The target is a retrotransposon gag domain-containing protein from Austropuccinia psidii MF-1.

Target sequence: MGQALLKEVPKLEEWPHFSGEGEYEHMKFIRGINMIKEDFELPDRLVTAIFNTLFTRSAHRWYIKLRQEHGHQSWTRWKTQIIKK

Starting minibinder sequence: SSARAKELQAMPKKERLKEGEKALEELRAKGELPTAANITKLGYELGGEKLAKQMNDIAKGALAQVSNPEETFQAAREIVVFLVAQTN

In silico complex, binder last:
Amino acid sequence: MGQALLKEVPKLEEWPHFSGEGEYEHMKFIRGINMIKEDFELPDRLVTAIFNTLFTRSAHRWYIKLRQEHGHQSWTRWKTQIIKK
Amino acid sequence: SSARAKELQAMPKKERLKEGEKALEELRAKGELPTAANITKLGYELGGEKLAKQMNDIAKGALAQVSNPEETFQAAREIVVFLVAQTN
């Protein structure tokens, strides 16, 4: 576990957010999350848990629905769902 | 207590990080597991309502993904270190 890297992770306000309402928003979100996850060696459980704070408006309702239907999903599975949306 | 929360919140971030990790080790010593509830309370003590909300939102997701005590404590430490480091 890279505990020192956790202290250097960008502020949550600087993370990409996903509203589900912008063109190409999904690609920008996926790229931004990949970059942070790789640069700071973040475990899936932390990154995917943060999604509750990153999805807004209609995307947040969609996120809640998927959590209820599938439970916890890896970042790879989430990327597939986001691309389909 | 509110007096303890004021003491903790007045500390530099480096010390608040140490207190957060100490709180997790106190749970371990008592034979208790981190939960969304006790992590949220810790967040309030270390950083007020904003940190408590962040702790609650993330702990509910992350702690639901682990099934044994060792992973639970590791996930809790990740949450505490990550979110306290986010504070001023």

Every structure and binding outcome here is a prediction from a modeled, scored interface, not a measurement.

Trial 1 makes the binder replacement p.Ala62Glu, and the design ranks lower than the start, which remains the incumbent, or best design so far. Ala62, in binder helix 4, only grazes target Arg45 and Ala49. Glutamate rests against both and forms a salt bridge with Arg45, but binder Gln65 loses its hydrogen bond to that arginine's backbone, and contacts with target Lys7 and His72 drop away. The new charge pair may not repay the cost of fitting a larger side chain here.

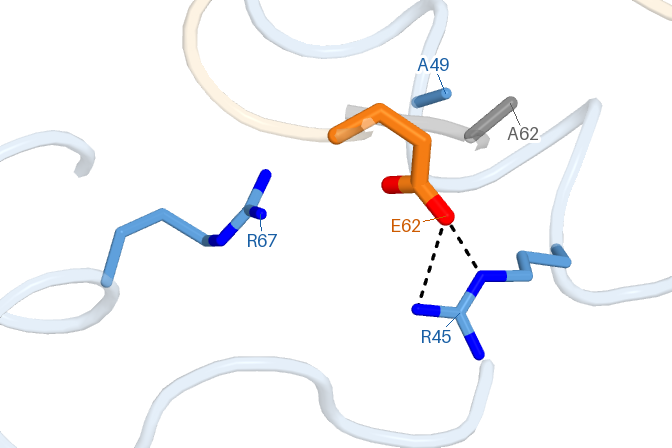
Binder p.Ala62Glu beside target Arg45, Ala49 and Arg67, with the old side chain gray, the new one orange and target residues blue. The close-ups each come from a single predicted structure, whose polar contacts are dashed; some don't hold up in repeat predictions, and the text doesn't count them.

Trial 2 tests p.Gln65Asp, and predicted affinity rises, making this the incumbent. In the binder loop after helix 4, Gln65 lies against target Arg45 and His72 and hydrogen-bonds to Thr48 and the Arg45 backbone. Aspartate instead forms salt bridges with target Arg45 and Arg67, touches Gly71 and His72, and hydrogen-bonds to the His72 backbone. A short acid plausibly suits this arginine-flanked site. Helix 4 also gains contacts with target Asn52, Thr53 and Arg67.

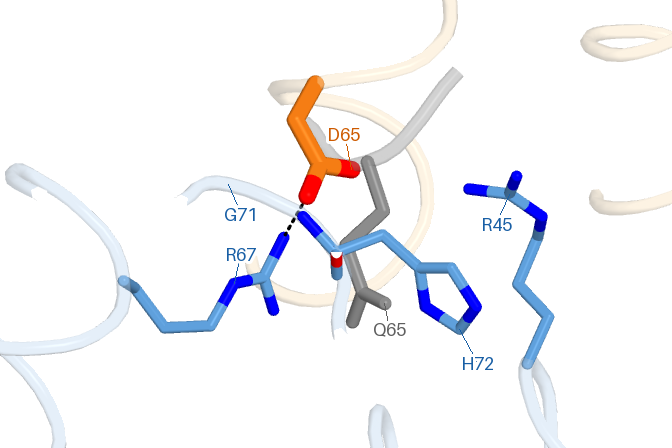
Binder p.Gln65Asp with target Arg45, Arg67, Gly71 and His72, the old binder overlaid on the new pose.

Trial 3 combines p.Gly61Asp + p.Val81Tyr and ranks far higher, so both are carried forward. Gly61 in binder helix 4 offers only a backbone hydrogen bond to target Arg67. Aspartate keeps it and adds a salt bridge to that arginine, a hydrogen bond to target Tyr63, and packing against both and Ala49. Binder Asp65 meanwhile gives up its own bridge to Arg67. In binder helix 5, Tyr81 settles against target Leu6, which valine scarcely reaches. The aspartate's contacts are richer, but neither replacement is tested alone, so the credit stays with the pair.

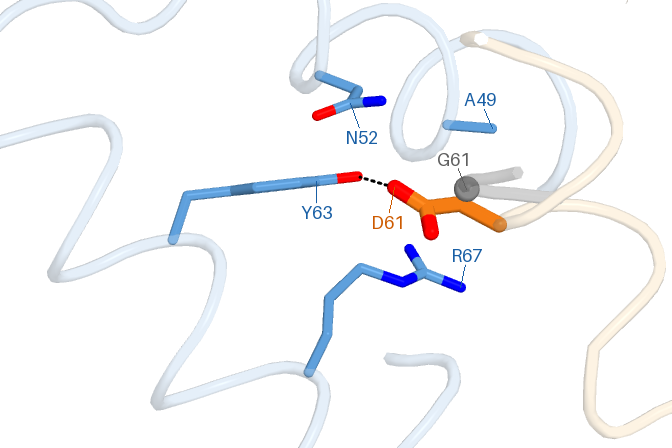
Binder p.Gly61Asp among target Ala49, Asn52, Tyr63 and Arg67.

Trial 4, p.Ala62Arg + p.Ala85Tyr, is predicted to be severely damaging. In the incumbent, the Ala62 backbone hydrogen-bonds to target Arg45; arginine instead presses against Arg45 and Ala49, bringing two positive charges together. In binder helix 5, Tyr85 keeps alanine's contact with target Leu6 and adds Lys7. Repulsion and crowding at position 62 are plausible causes, though the tyrosine may contribute.

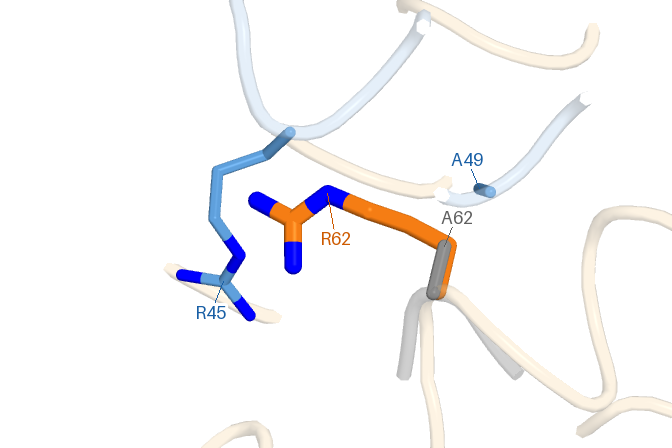
Binder p.Ala62Arg next to target Arg45 and Ala49.

With p.Phe82Lys in trial 5, predicted affinity falls sharply. Phe82 projects from binder helix 5 into a hydrophobic cluster of target Val9, Leu12, Trp15, Leu46 and Ile50. The lysine variant cannot be placed reliably on the target, so its contacts are unknown. Burying a charge among nonpolar side chains is generally costly, and losing the ring probably adds to the penalty.

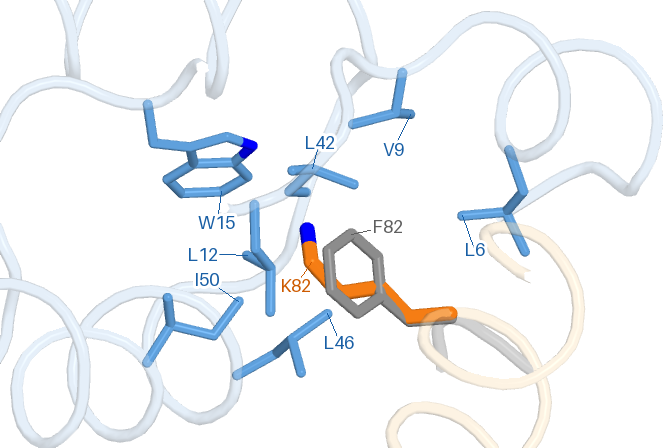
Binder p.Phe82Lys overlaid on the earlier pose, near target Val9, Leu12, Trp15, Leu46 and Ile50.

Trial 6 introduces p.Gln54Trp + p.Gln86Tyr, and the result is far inferior by the score. Gln54 in binder helix 4 only brushes target Leu12, whereas Gln86 in helix 5 hydrogen-bonds to the backbone of target Pro10 and Leu12 and, through its own backbone, to Lys11. The variant has no trustworthy bound arrangement. Tyrosine probably cannot reproduce the bonds of an amide, which both donates and accepts, but the bulky tryptophan could also interfere.

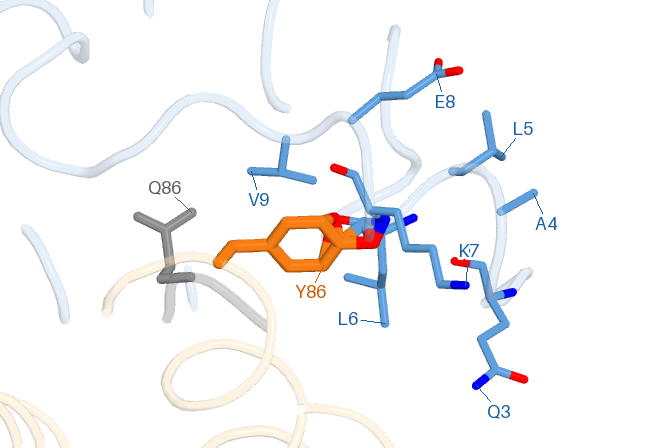
Binder p.Gln86Tyr with the target stretch from Gln3 to Val9.

In trial 7, p.Lys60Arg is predicted to be tolerated, with no gain to displace the incumbent. Either side chain on binder helix 4 makes only glancing contact with target Asn52, so exchanging one positive residue for another appears to matter little here.

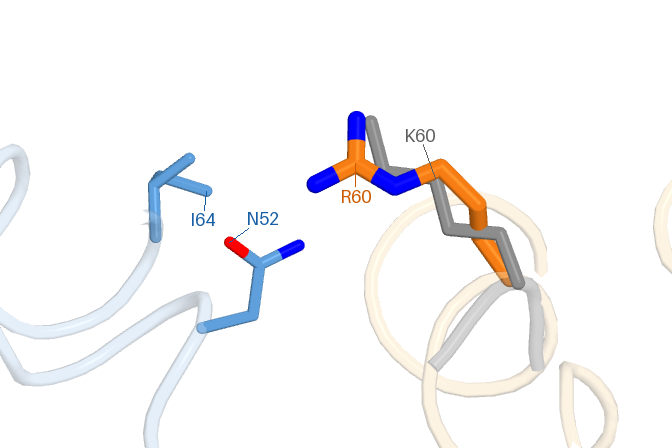
Binder p.Lys60Arg near target Asn52 and Ile64.

Trial 8 pairs p.Phe82Met + p.Gln86Glu, and the predicted effect is strongly negative. No dependable complex emerges, leaving only the old contacts to reason from. Methionine is nonpolar but lacks the broad ring that meets the target's hydrophobic cluster, and charged glutamate cannot donate a side-chain hydrogen bond to the target backbone around Pro10. Either loss could be responsible.

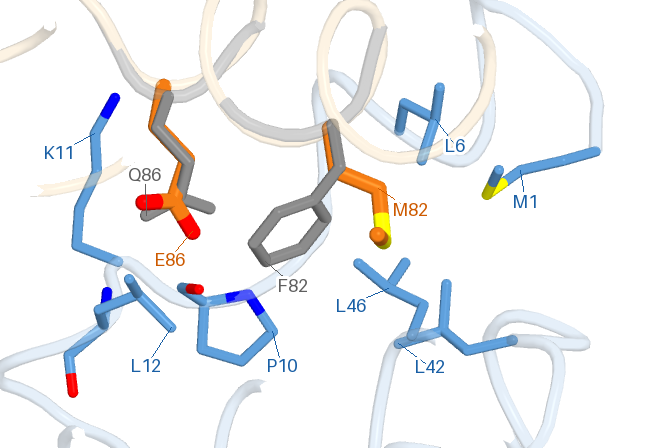
Binder p.Phe82Met + p.Gln86Glu overlaid on the earlier pose, near target Pro10, Lys11, Leu12 and Leu46.

Trial 9, p.Ile58Gln + p.Lys60Pro, ranks far lower. Binder Ile58 sits against target Ala49, Ile50 and Thr53; glutamine retains Ile50 and hydrogen-bonds to Thr53 but leaves Ala49. Pro60 makes no lasting target contact, and the binder loses the Asp61 backbone bond to target Arg67 and the Asp65 bridge to Arg45. Poorer nonpolar packing, distortion of helix 4 by proline, or both could explain the drop.

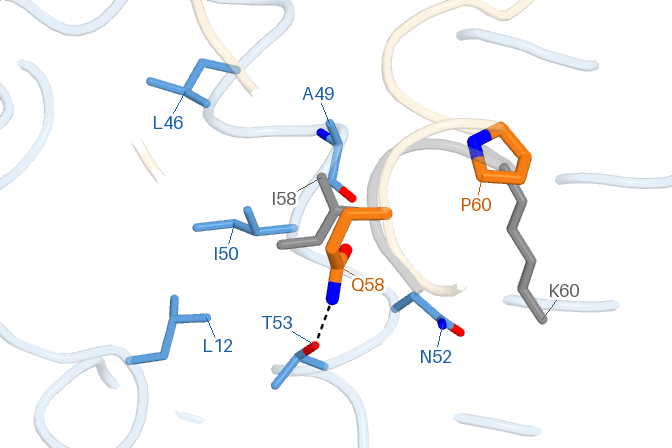
Binder p.Ile58Gln + p.Lys60Pro facing target Ala49, Ile50, Asn52 and Thr53.

Trial 10 makes p.Ala85Ile, and predicted affinity holds about level, so alanine stays. Isoleucine keeps the contact with target Leu6 and extends to Lys7. There seems to be room at this spot on binder helix 5, but an extra contact need not bring a benefit.

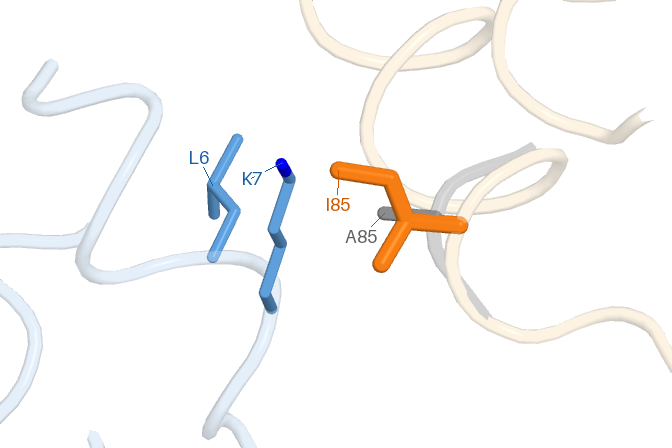
Binder p.Ala85Ile beside target Leu6 and Lys7.

In trial 11, p.Tyr81Phe ranks alongside the incumbent and is not adopted. Without the hydroxyl, the ring only skims target Gln3 and Leu6, while binder Phe82 picks up contact with Leu6. The hydroxyl therefore looks dispensable, although this comparison does not show whether a ring is better than the original valine.

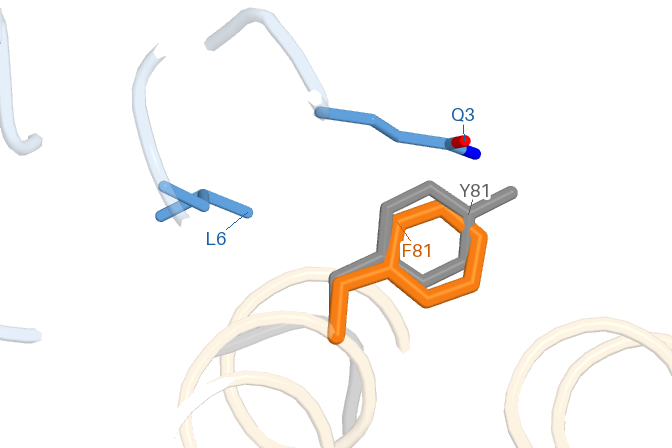
Binder p.Tyr81Phe with target Gln3 and Leu6.

Trial 12 tests p.Ala62Asp, and predicted affinity falls steeply. The incumbent's Ala62 backbone bonds to target Arg45, but the variant finds no convincing placement. Glutamate also ranks lower at this position, as does the pair containing arginine, which suggests that small size matters more than charge. Aspartate's weak preference for helices may add to the cost.

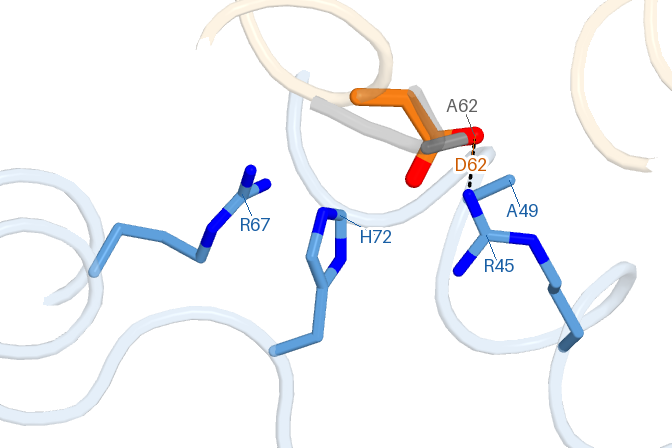
Binder p.Ala62Asp with target Arg45, Ala49, Arg67 and His72.

Trial 13 brings p.Phe82Ile + p.Ala85Met, a combination predicted to be highly damaging. Its position on the target is too uncertain to assign contacts. Since binder position 85 accepts isoleucine beside target Leu6, suspicion falls on removing the Phe82 ring from the hydrophobic cluster, though Met85 is not tested separately.

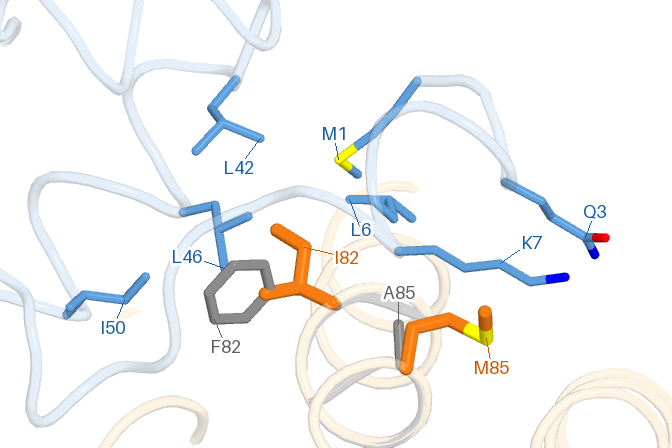
Binder p.Phe82Ile + p.Ala85Met overlaid on the earlier pose, near target Leu6, Lys7, Leu46 and Ile50.

For trial 14, p.Lys60Phe + p.Glu78Asp, the predicted effect is roughly neutral, and the incumbent stands. Binder Phe60 loses lysine's faint touch on target Asn52 and finds no stable partner. In binder helix 5, Asp78 meets target Met1 and Pro43 as glutamate does. Binder Asp65 loses its salt bridge to target Arg45, while the binder's Ala64 backbone gains a hydrogen bond to that arginine, perhaps compensating.

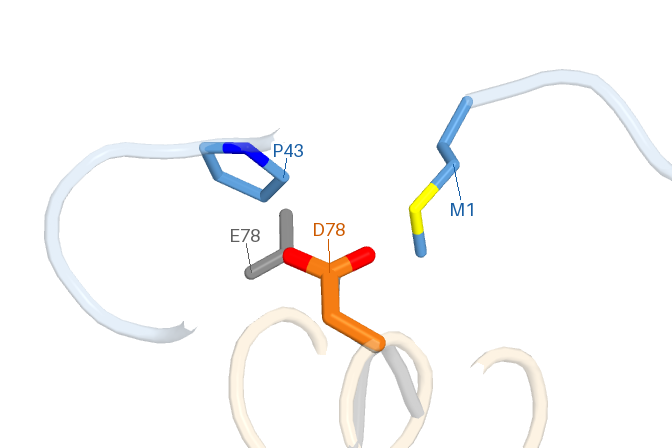
Binder p.Glu78Asp near target Met1 and Pro43.

Trial 15, p.Ile79Met, is about equal by the score and is not carried forward. Both side chains on binder helix 5 hardly reach target Leu46. Again target Arg45 trades its bridge with binder Asp65 for a bond to the Ala64 backbone, suggesting that this particular salt bridge is replaceable.

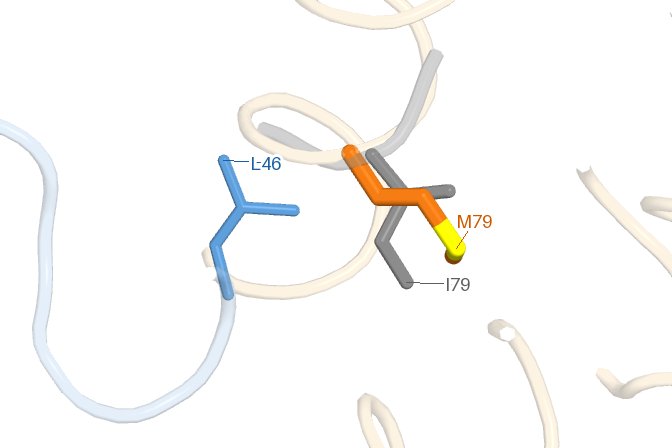
Binder p.Ile79Met beside target Leu46.

Trial 16 applies p.Gln54Leu + p.Asp65Tyr, and the design ranks much lower. Binder Leu54 gains packing against target Leu12 and Thr53. Tyr65 leans on target His72 but lacks aspartate's bond to the His72 backbone and its bridge to Arg45. Binder helix 4 also loses hydrogen bonds to target Asn52 and Tyr63, and Ile58 parts from target Thr53. The loop replacement may shift the neighboring helix, although the leucine's share is unknown.

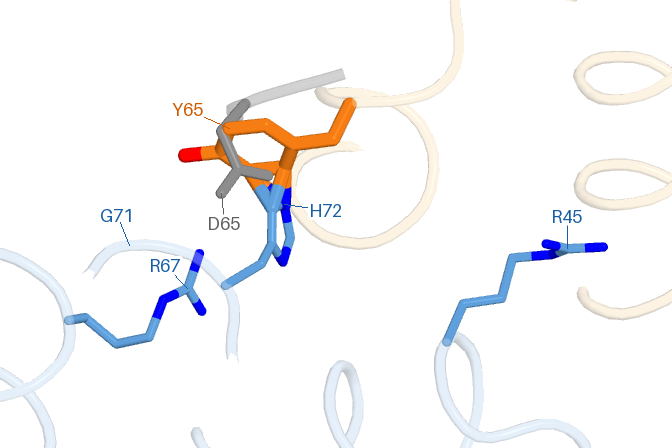
Binder p.Asp65Tyr among target Arg45, Arg67, Gly71 and His72.

In trial 17, p.Asp61Lys is markedly inferior by the score. Lysine still lies against target Ala49 and Arg67 and keeps the backbone hydrogen bond, but the salt bridge to Arg67 and the bond to Tyr63 disappear. This supports a preference for an acid facing that arginine. Reversing a charge is a harsher test than removing it, however, so it does not reveal how much aspartate gains over glycine.

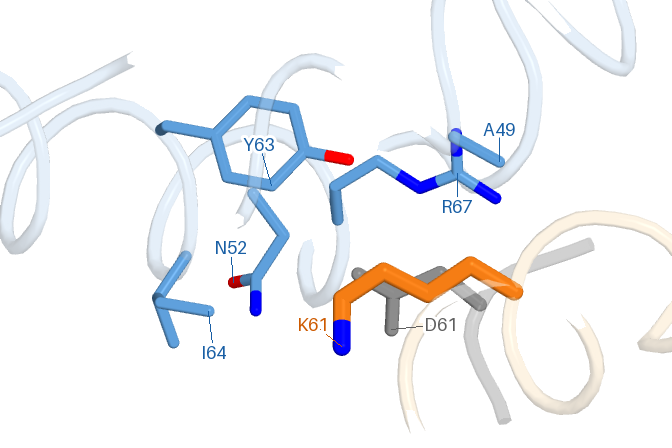
Binder p.Asp61Lys with target Ala49, Asn52, Tyr63 and Arg67.

Trial 18 restores the starting loop residue with p.Asp65Gln, and predicted affinity falls. Glutamine touches target Arg45 and His72 without aspartate's salt bridge or hydrogen bond. Binder Glu78 pairs with Arg45 instead, yet helix 4 loses the same contacts with target Asn52, Thr53 and Tyr63 as in trial 16. Part of the value of Asp65 thus seems to lie in how it seats the adjacent helix.

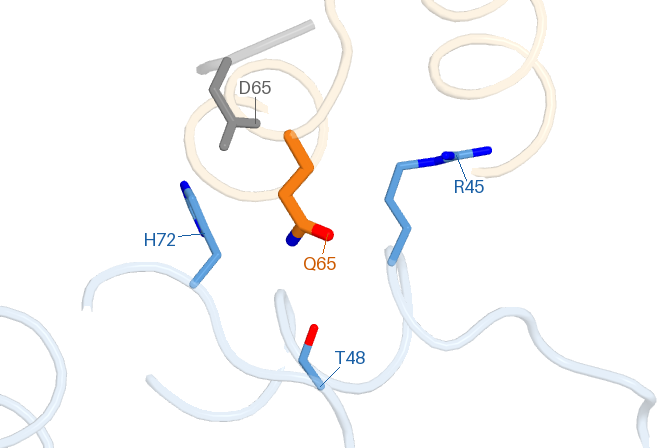
Binder p.Asp65Gln with target Arg45, Thr48 and His72, the old binder overlaid on the new pose.

Trial 19 makes p.Ile58Pro, with a large negative predicted effect. Proline keeps contact with target Ala49 and Ile50 but not Thr53, and the backbones of binder Asp57 and Asp61 lose their bonds to target Asn52 and Arg67. Proline lacks the amide hydrogen that a helix relies on, so it probably distorts helix 4 as well as covering less of the target.

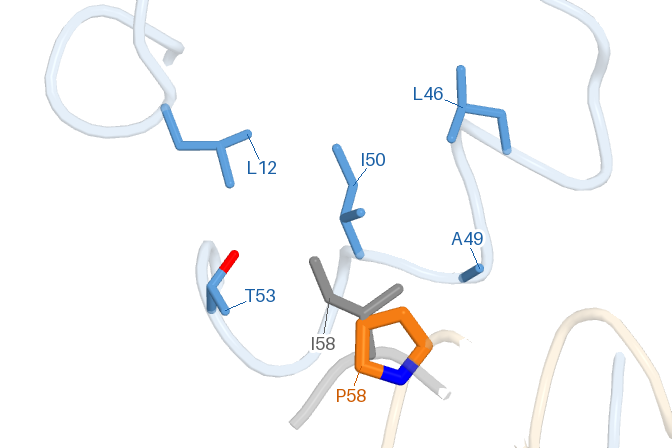
Binder p.Ile58Pro facing target Ala49, Ile50 and Thr53.

The best design overall is the incumbent from trial 3, carrying p.Gly61Asp + p.Gln65Asp + p.Val81Tyr. It ranks far higher than the start, and its interface is predicted with confidence.

Final minibinder sequence: SSARAKELQAMPKKERLKEGEKALEELRAKGELPTAANITKLGYELGGEKLAKQMNDIAKDALADVSNPEETFQAAREIVYFLVAQTN

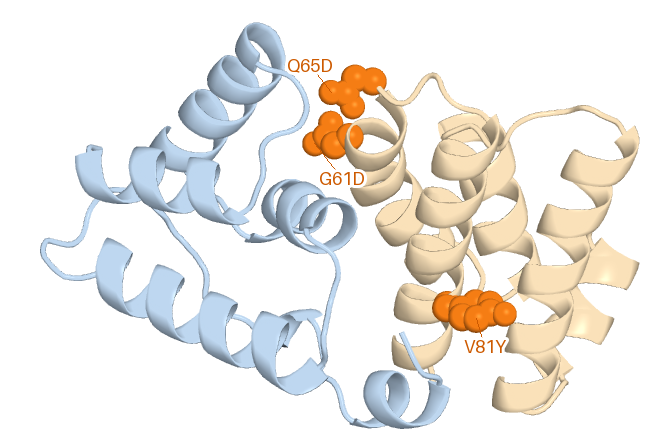
The whole final complex, with the target pale blue, the binder pale orange and side chains that differ from the start as orange spheres.

Against this target, the predictions favor a binder that joins well-placed acids to nonpolar packing. They favor aspartate at binder position 61, facing target Tyr63 and Arg67, and at 65, facing Arg45 and the His72 backbone, with a small alanine at 62. They also favor keeping binder Phe82 in the cluster around target Trp15, Ile58 against target Ala49, Ile50 and Thr53, and probably Gln86 along the target backbone from Pro10 to Leu12, though that glutamine is only ever changed alongside another residue. Binder position 81 takes tyrosine or phenylalanine, and positions 60, 78, 79 and 85 allow some variation without predicted gain.

The predictions disfavor lysine at binder position 61, glutamine or tyrosine at 65, proline in helix 4 and loss of the ring at 82. They also disfavor larger, charged side chains at 62, even an acid that can pair with target Arg45.